# Substitutions in a minibinder against a carboxypeptidase regulatory-like domain

The target is a carboxypeptidase regulatory-like domain-containing protein from Planctomycetaceae, possibly one domain of it: MYLMSRQFCFMAIMLGASLCLPACSQQTGPERFRVSGTVTYEGEPVPAGSISFEPDSSKGNSGPGTLVEIHDGKFDTGTRKGVIEGAMIARIIGYDGVKLPESDLGKTIFPQKSVSLELPAEDSTQDIELTADK

The starting binder is a 94-residue miniprotein: DEDLEEIQDYLDIGKLPEAYKALERYLTRKIKKNTSWKEILDFIKLISSLLRGMGFLPEKIYKKLMEKAEQVKNREELEKFVEEYLEELRKVMQ

Computed backbone of the complex, before any changes:
């Protein structure tokens, strides 16, 4: 979508913005760190599911998010799919892992849950303990 | 899941049209395999929050789509919602 702004701001604003940009175009955002750990619900490993790590903007964080799968109560983003540092909200979906004709992951075992985390500026282990109240 | 990794790979490097196509393939596959409509809806809510946080899905569109997502009550409605969802994402992930 290219509106009149292309005609209007080309001469000054776009050139100025280009001059202020960092030379390193290889980075796709802030540094990401490997996050691994366990997920339990009422003390039992969550057999299957997903975690979304999102920056918690209510605490001043911003940037990209990360999605990772839960397998046998464990998750590992790896280095390539790492998570940024700072205040994060982890949103978790869990399934009982009992394969059904219509679902490889089985039935949901809890409503989607959110957990507040503070992630360090390094690779880390985060063990997430979910309960019916939380 | 290799499809989920592909989506994230394209998002990480800002190749939005490619990320959209990967997401379209993922959702289409889940529907064809008769994945539970609730499981598909759960994923859509999760990926939409991610896209919004990354700045790829405008807040107003995100809120509209999530309001519609909450109204889905069966598989037929899920499939119609997915078509609308993908059309909206196609417009913004160019």
């Amino acid at each position: 979508m290219y509106l009149m702004s292309r005609q209007f701001c080309f001469m000054a604003i776009m050139l100025g913005a280009s001059l202020c940009l960092p030379a390193c175009s290889q980075q796709t955002g802030p540094e990401r760190f490997r996050v691994s750990g366990t997920v339990t619900y009422e003390g039992e490993p969550v057999p299957a599911g997903s975690i979304s790590f999102e920056p918690d903007s209510s605490k001043g964080n911003s940037g990209p998010g990360t999605l990772v799968e839960i397998h046998d109560g464990k998750f590992d983003t790896g280095t390539r799919k790492g998570v940024i540092e700072g205040a994060m909200i982890a949103r978790i979906i869990g399934y009982d892992g009992v394969k059904l004709p219509e679902s490889d992951l089985g039935k949901t075992i809890f409503p989607q849950k959110s957990v507040s985390l503070e992630l360090p500026a390094e690779d880390s282990t985060q063990d997430i303990e979910l309960t019916a109240d939380k | 899941d290799e499809d989920l990794e592909e989506i994230q790979d394209y998002l990480d490097i800002g190749k939005l049209p490619e990320a959209y196509k990967a997401l379209e393939r993922y959702l289409t596959r889940k529907i064809k395999k008769n994945t539970s409509w609730k499981e598909i809806l759960d994923f859509i809510k999760l990926i939409s929050s991610l896209l919004r946080g990354m700045g790829f899905l405008p807040e107003k569109i995100y809120k509209k789509l999530m309001e519609k997502a909450e109204q889905v009550k069966n598989r037929e409605e899920l499939e119609k919602f997915v078509e609308e969802y993908l059309e909206e994402l196609r417009k913004v992930m160019q």

All structures and binding outcomes here are computed, and none has been measured.

The site on the target is a face of strands carrying Ser50, Ser52, Glu54, Leu67, Arg91, Ile93 and Tyr95. Its bordering loops supply Arg32, Pro64, Arg80, Lys81 and the stretch from Glu102 to Thr108. The binder lays helix 3 across the strands, while helix 1 faces Leu67 and the basic loop residues. Substitutions always refer to the binder, and each design is built on the best design so far.

## p.Ser49Arg + p.Met54Tyr

In short, this pair is predicted to bind worse than the starting design. In helix 3, Ser49 hydrogen-bonds to target Glu54, and Met54 rests on target Pro64. With two bulkier side chains there, the binder cannot be placed reliably, and neither substitution can be singled out.

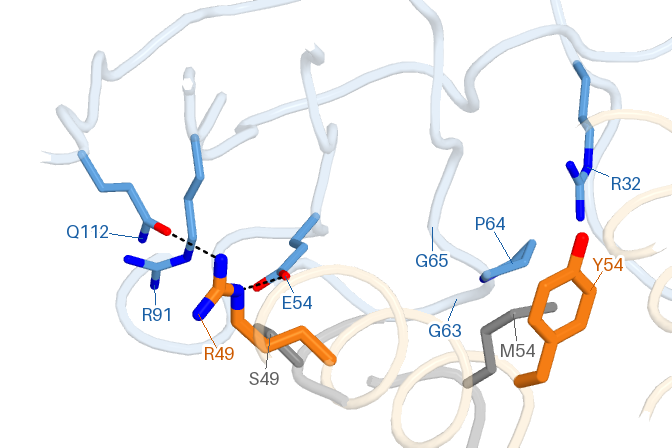
p.Ser49Arg + p.Met54Tyr near target Glu54, Pro64 and Arg91, with old side chains gray, new ones orange and target residues blue. Each close-up shows one of several predicted models, with close polar atoms joined by dashes; some don't hold up in repeat predictions, and the text doesn't count them.

## p.Asp1Asn + p.Asp9Glu

The modelled complex is less tight than that of the best design so far. Asn1 removes a negative charge near target Glu69 and hydrogen-bonds to it through the backbone. Glu9 keeps the salt bridges to target Arg80 and Lys81, but binder Glu5 loses Arg80. The longer acid may disturb this charged cluster.

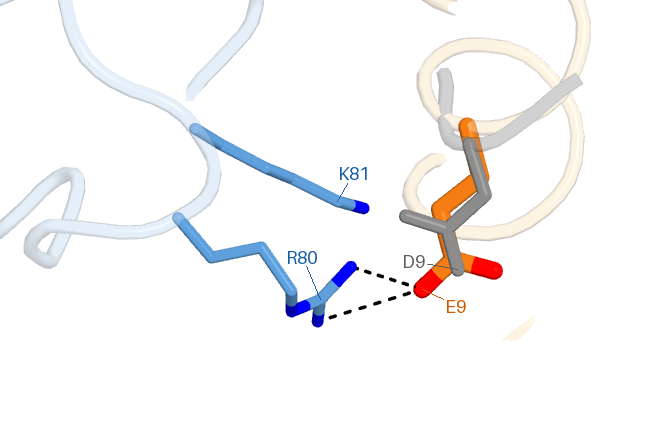
p.Asp9Glu with target Arg80 and Lys81.

## p.Asp12Asn + p.Glu39Asp

With these in place, the binder is expected to bind worse. In helix 1, Asn12 reduces a salt bridge with target Arg32 to a hydrogen bond. In helix 3, the shorter Asp39 leaves target Tyr95 and Ser103 for Thr108. Binder Leu46 also slips off target Leu67, so several changes could contribute.

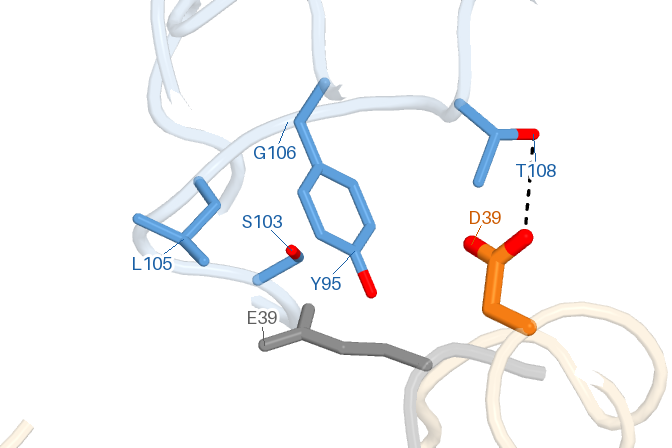
p.Glu39Asp with target Tyr95, Ser103 and Thr108.

## p.Asp42Asn

All told, this variant is predicted to bind no differently. Asn42, in helix 3, keeps the hydrogen bond to target Tyr95 but no longer leans on Ile93. A negative charge appears unnecessary here.

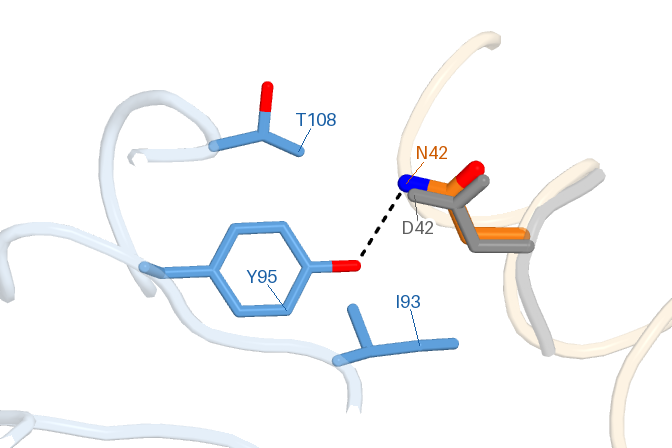
p.Asp42Asn with target Ile93, Tyr95 and Thr108.

## p.Glu5Asp

Carrying Asp5, the binder is computed to match the best design so far. The shorter acid gives up its salt bridge to target Arg80 and settles against Lys81, with a backbone hydrogen bond. The bridge seems replaceable.

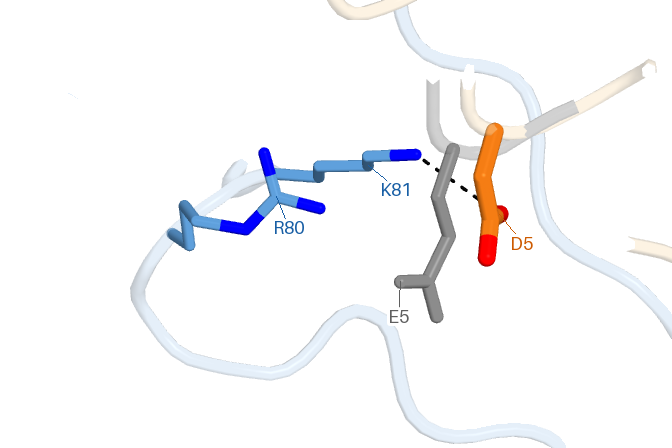
p.Glu5Asp with target Arg80 and Lys81.

## p.Met54Ile

What follows is a large predicted enhancement, and Ile54 is carried forward. Where methionine lay against target Pro64, isoleucine only grazes Pro55 and Gly63 through Gly65. Binder Leu50 shifts from target Gly65 to Glu54, and Ser49 loses its hydrogen bond. A compact hydrophobic side chain may let the helix seat better, though the contacts do not explain so large a gain.

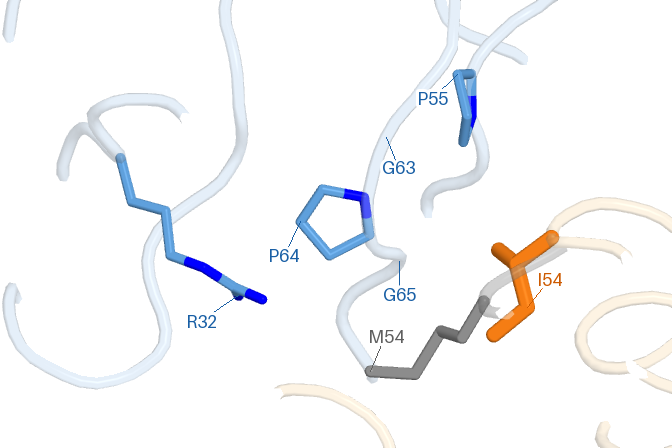
p.Met54Ile with target Pro55, Gly63, Pro64 and Gly65.

## p.Leu46Lys

The prediction here is far worse binding. Leu46, in helix 3, nestles among target Ser52, Leu67, Arg91 and Ile93, and with lysine no dependable arrangement emerges. Burying a positive charge against hydrophobic residues and beside an arginine is probably costly.

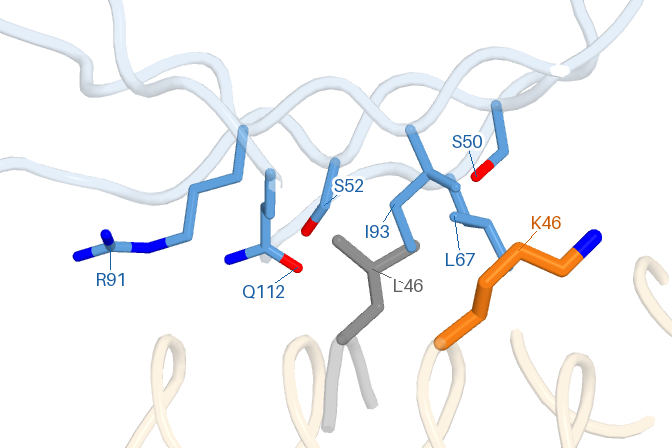
p.Leu46Lys with target Ser52, Leu67, Arg91 and Ile93.

## p.Asp9Glu + p.Asp12Thr

This complex is predicted to be less tight than that of the best design so far. Glu9 keeps target Arg80 but loses Lys81, which binder Glu5 picks up. Thr12 touches and hydrogen-bonds to target Arg32, but cannot form the salt bridges that Asp12 makes with Arg32 and Lys81. Poorer charge pairing is a plausible cause.

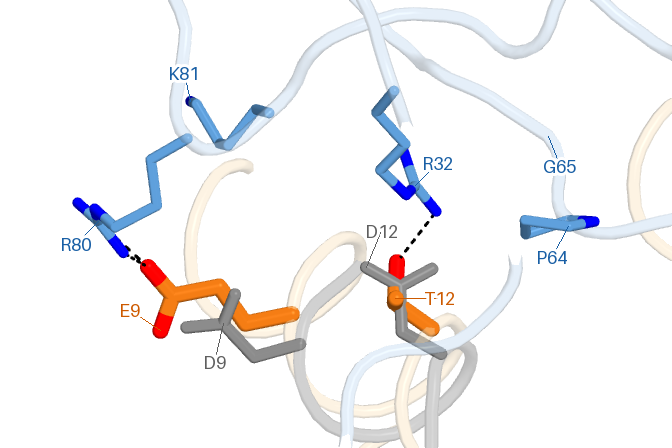
p.Asp9Glu + p.Asp12Thr with target Arg32, Arg80 and Lys81.

## p.Asn34Gly + p.Asp42Asn

With this pair, the binder is expected to bind better, and both substitutions are kept. Loop residue 34 merely brushes target Glu102 before and after, while Asn42 again holds Tyr95 and releases Ile93. Since p.Asp42Asn alone was neutral, glycine may help by easing the loop's backbone. That test preceded Ile54, however, so the credit remains uncertain.

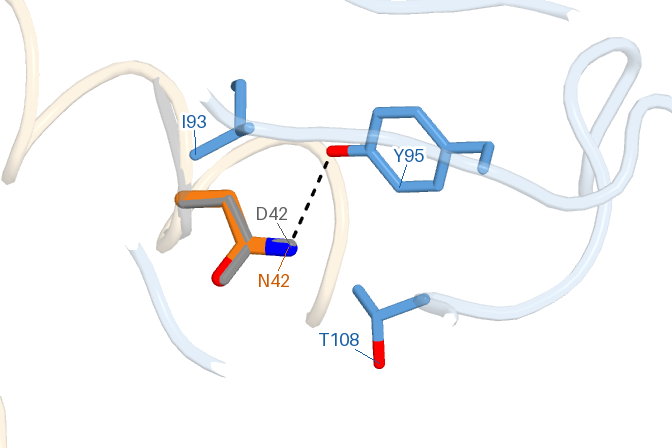
p.Asp42Asn with target Ile93, Tyr95 and Thr108.

## p.Thr35Arg + p.Asn42Arg

Overall, the variant binds much more weakly in the model. Loop residue 35, formerly just skimming target Glu102, gains a salt bridge to Asp104. Arg42 trades the hydrogen bond to target Tyr95 for one to Thr108 and lies against both, while binder Leu50 leaves target Leu67. The new contacts apparently fail to offset these losses.

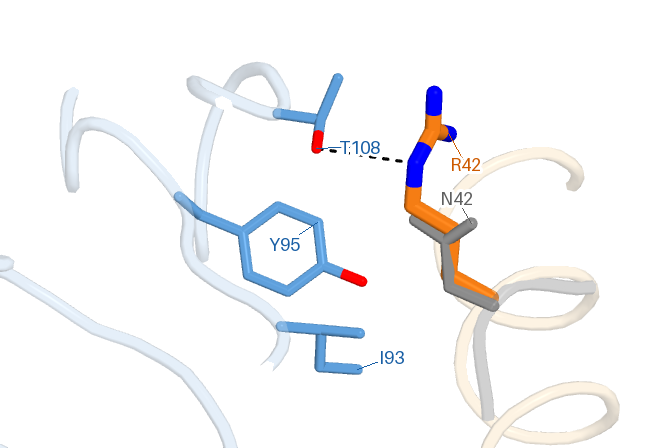
p.Asn42Arg with target Ile93, Tyr95 and Thr108.

## p.Leu4Ile + p.Ile54Thr

Carrying both, the design is predicted to be a weaker binder than the best so far. Residue 4, in helix 1, moves from target Glu69 to Leu67. The more polar Thr54 sits on target Pro64, and the starting contacts of binder Ser49 and Leu50 return. This may undo the seating gained with Ile54, although Ile4 could also contribute.

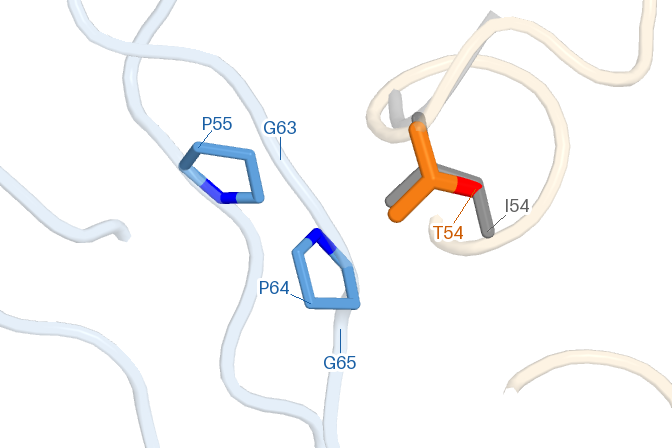
p.Ile54Thr with target Pro55, Gly63, Pro64 and Gly65.

## p.Leu46Arg + p.Arg52Leu

The computed result is severe impairment. Leu52 removes a positive charge from helix 3 near target Arg91, but Arg46 brings one into the leucine's niche, and no trustworthy pose is found. The lysine result makes position 46 the likelier cause.

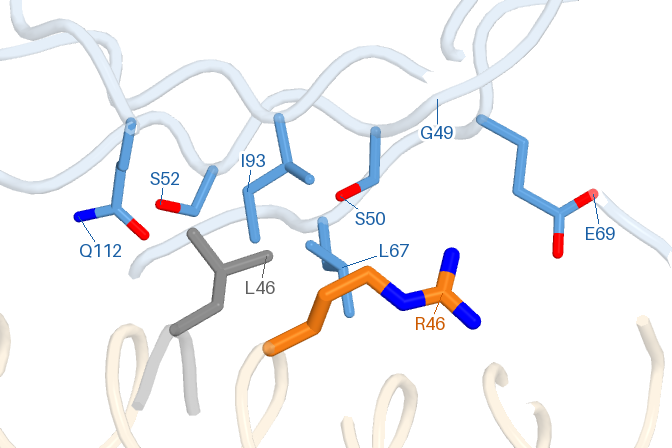
p.Leu46Arg with target Ser50, Ser52, Leu67 and Ile93.

## p.Asp12Ser

Put briefly, binding is predicted to worsen. The salt bridge to target Arg32 disappears, and Ser12 scarcely reaches Arg32 or Pro64. Target Leu67 also exchanges binder Leu50 for Leu4 and Phe43. This single substitution supports the inference from Asn12 and Thr12 that the negative charge matters.

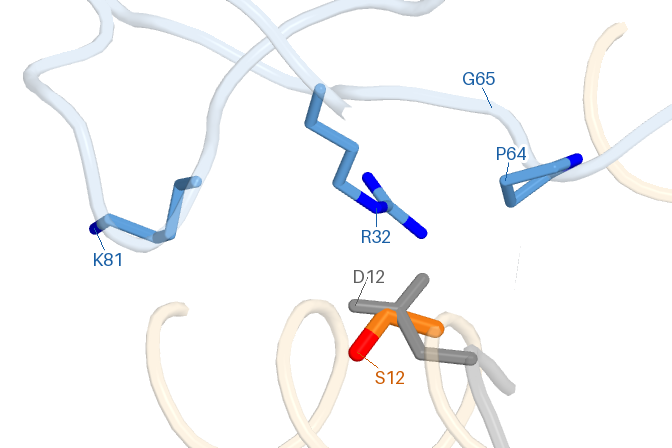
p.Asp12Ser with target Arg32, Pro64 and Lys81.

## p.Phe43Met

The modelled complex is tighter than that of the best design so far, and Met43 is retained. Phe43, in helix 3, has no consistent target contact, whereas methionine lightly touches target Ser50 and Ile93. Binder Asn42 gains a hydrogen bond to target Thr108. The flexible side chain may let its neighbors fit better.

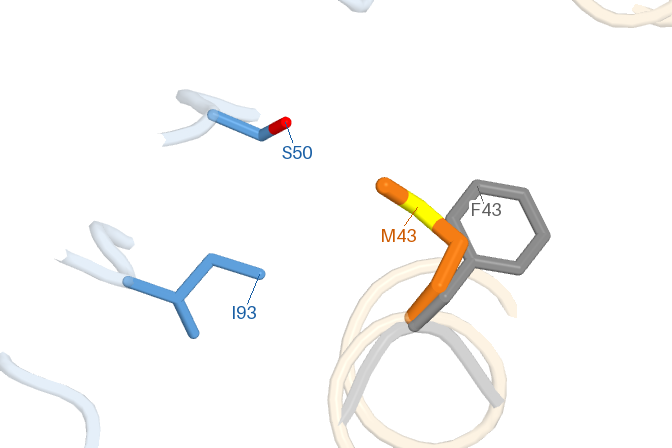
p.Phe43Met with target Ser50 and Ile93.

## p.Ile13Thr + p.Leu46Tyr

With these substitutions, the binder is expected to bind far worse. Ile13, in helix 1, has no regular target partner, while Leu46 now also reaches target Ser50. The variant cannot be positioned with confidence. Tyrosine is probably too large for the niche, though Thr13 might also unsettle the binder's fold.

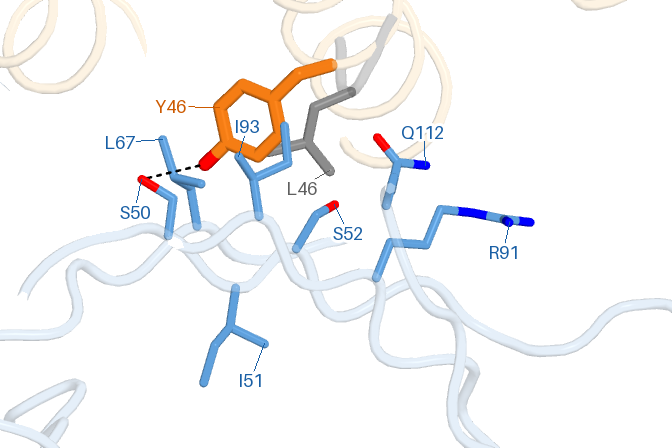
p.Leu46Tyr with target Ser50, Ser52, Leu67, Arg91 and Ile93.

## p.Asn42Phe

This variant is predicted to bind much more weakly. Phenylalanine lies against target Tyr95 and Thr108 but cannot make asparagine's hydrogen bonds to them. Together with the Arg42 design, this suggests that the position needs a small polar side chain.

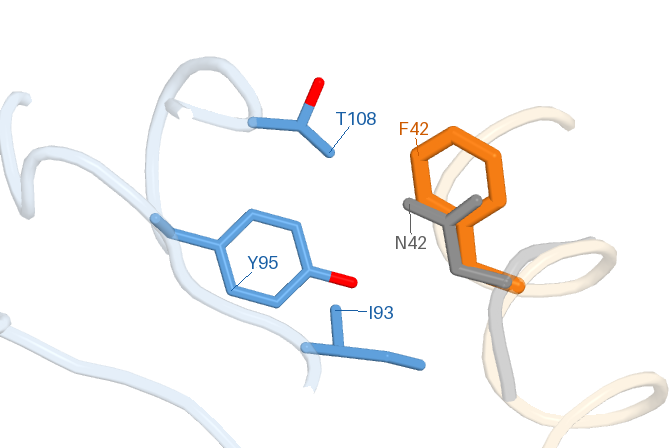
p.Asn42Phe with target Ile93, Tyr95 and Thr108.

## p.Gln8Met + p.Glu39Ser

Carrying this pair, the binder is computed to be about equal to the best design so far. In helix 1, Met8 exchanges a hydrogen bond to the backbone of target Leu67 for broader packing along Gly65, Thr66 and Leu67. Residue 39 moves from target Leu105 to Tyr95, and binder Glu5 loses Arg80. Gains and losses may cancel.

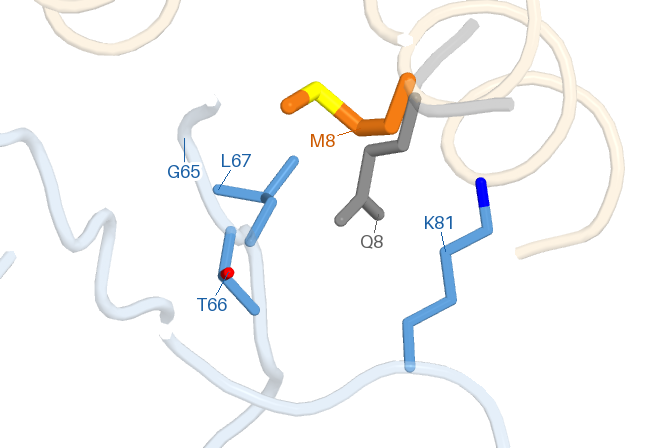
p.Gln8Met with target Gly65, Thr66 and Leu67.

## p.Leu50Phe

No net effect on binding is predicted. Leu50, in helix 3, rests on target Glu54 and Leu67. Phenylalanine spreads over Gly65 through Leu67 and makes a backbone hydrogen bond to Glu54, but binder Leu46 loses target Leu67, perhaps offsetting the gain.

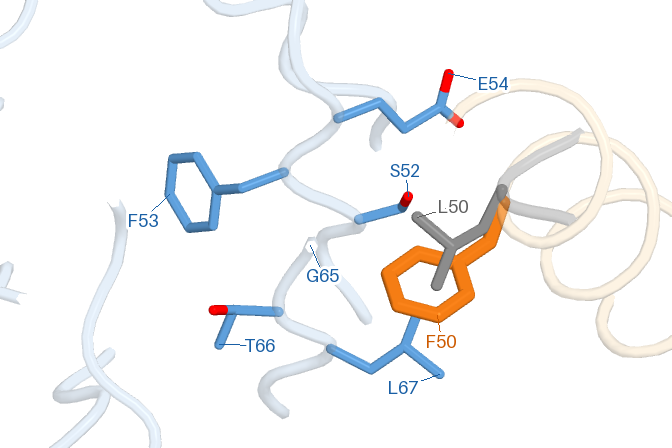
p.Leu50Phe with target Glu54, Gly65, Thr66 and Leu67.

## The final design

The best design overall carries p.Asn34Gly + p.Asp42Asn + p.Phe43Met + p.Met54Ile. It has a confidently modelled interface and is predicted to bind far better than the start.

Its sequence is: DEDLEEIQDYLDIGKLPEAYKALERYLTRKIKKGTSWKEILNMIKLISSLLRGIGFLPEKIYKKLMEKAEQVKNREELEKFVEEYLEELRKVMQ

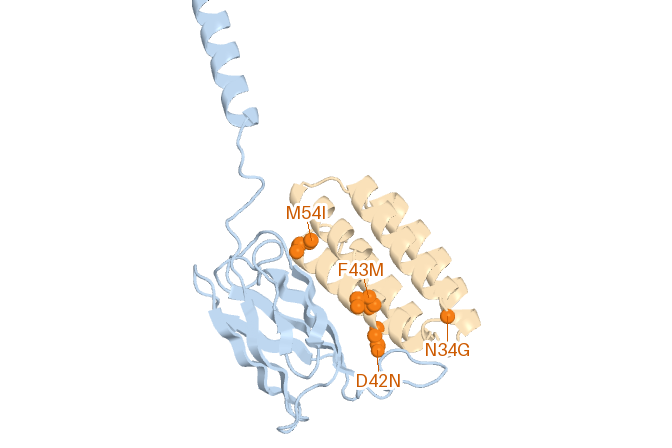
The final complex, with the target pale blue, the binder pale orange and the side chains that differ from the start as orange spheres.

## What the target wants from a binder

The predictions favor a helix anchored by leucine at binder position 46, amid target Ser50, Ser52, Leu67, Arg91 and Ile93. Position 42 suits a small polar residue that hydrogen-bonds to target Tyr95, with asparagine also reaching Thr108. Around these, methionine is preferred at 43 and isoleucine at 54, while 50 accepts leucine or phenylalanine. Glycine at 34 is favored in combination with Asn42.

On helix 1, the predictions favor aspartate at 12, facing target Arg32. They also lean toward aspartate at 9, facing target Arg80 and Lys81, although glutamate there appears only in paired substitutions. Position 5 takes either acid, and 8 and 39 tolerate a joint change.

The modelled results argue against positive charge or aromatic bulk at 46, large side chains at 42 and neutral residues at 12. Added contacts seem to help little when they come at the expense of these interactions.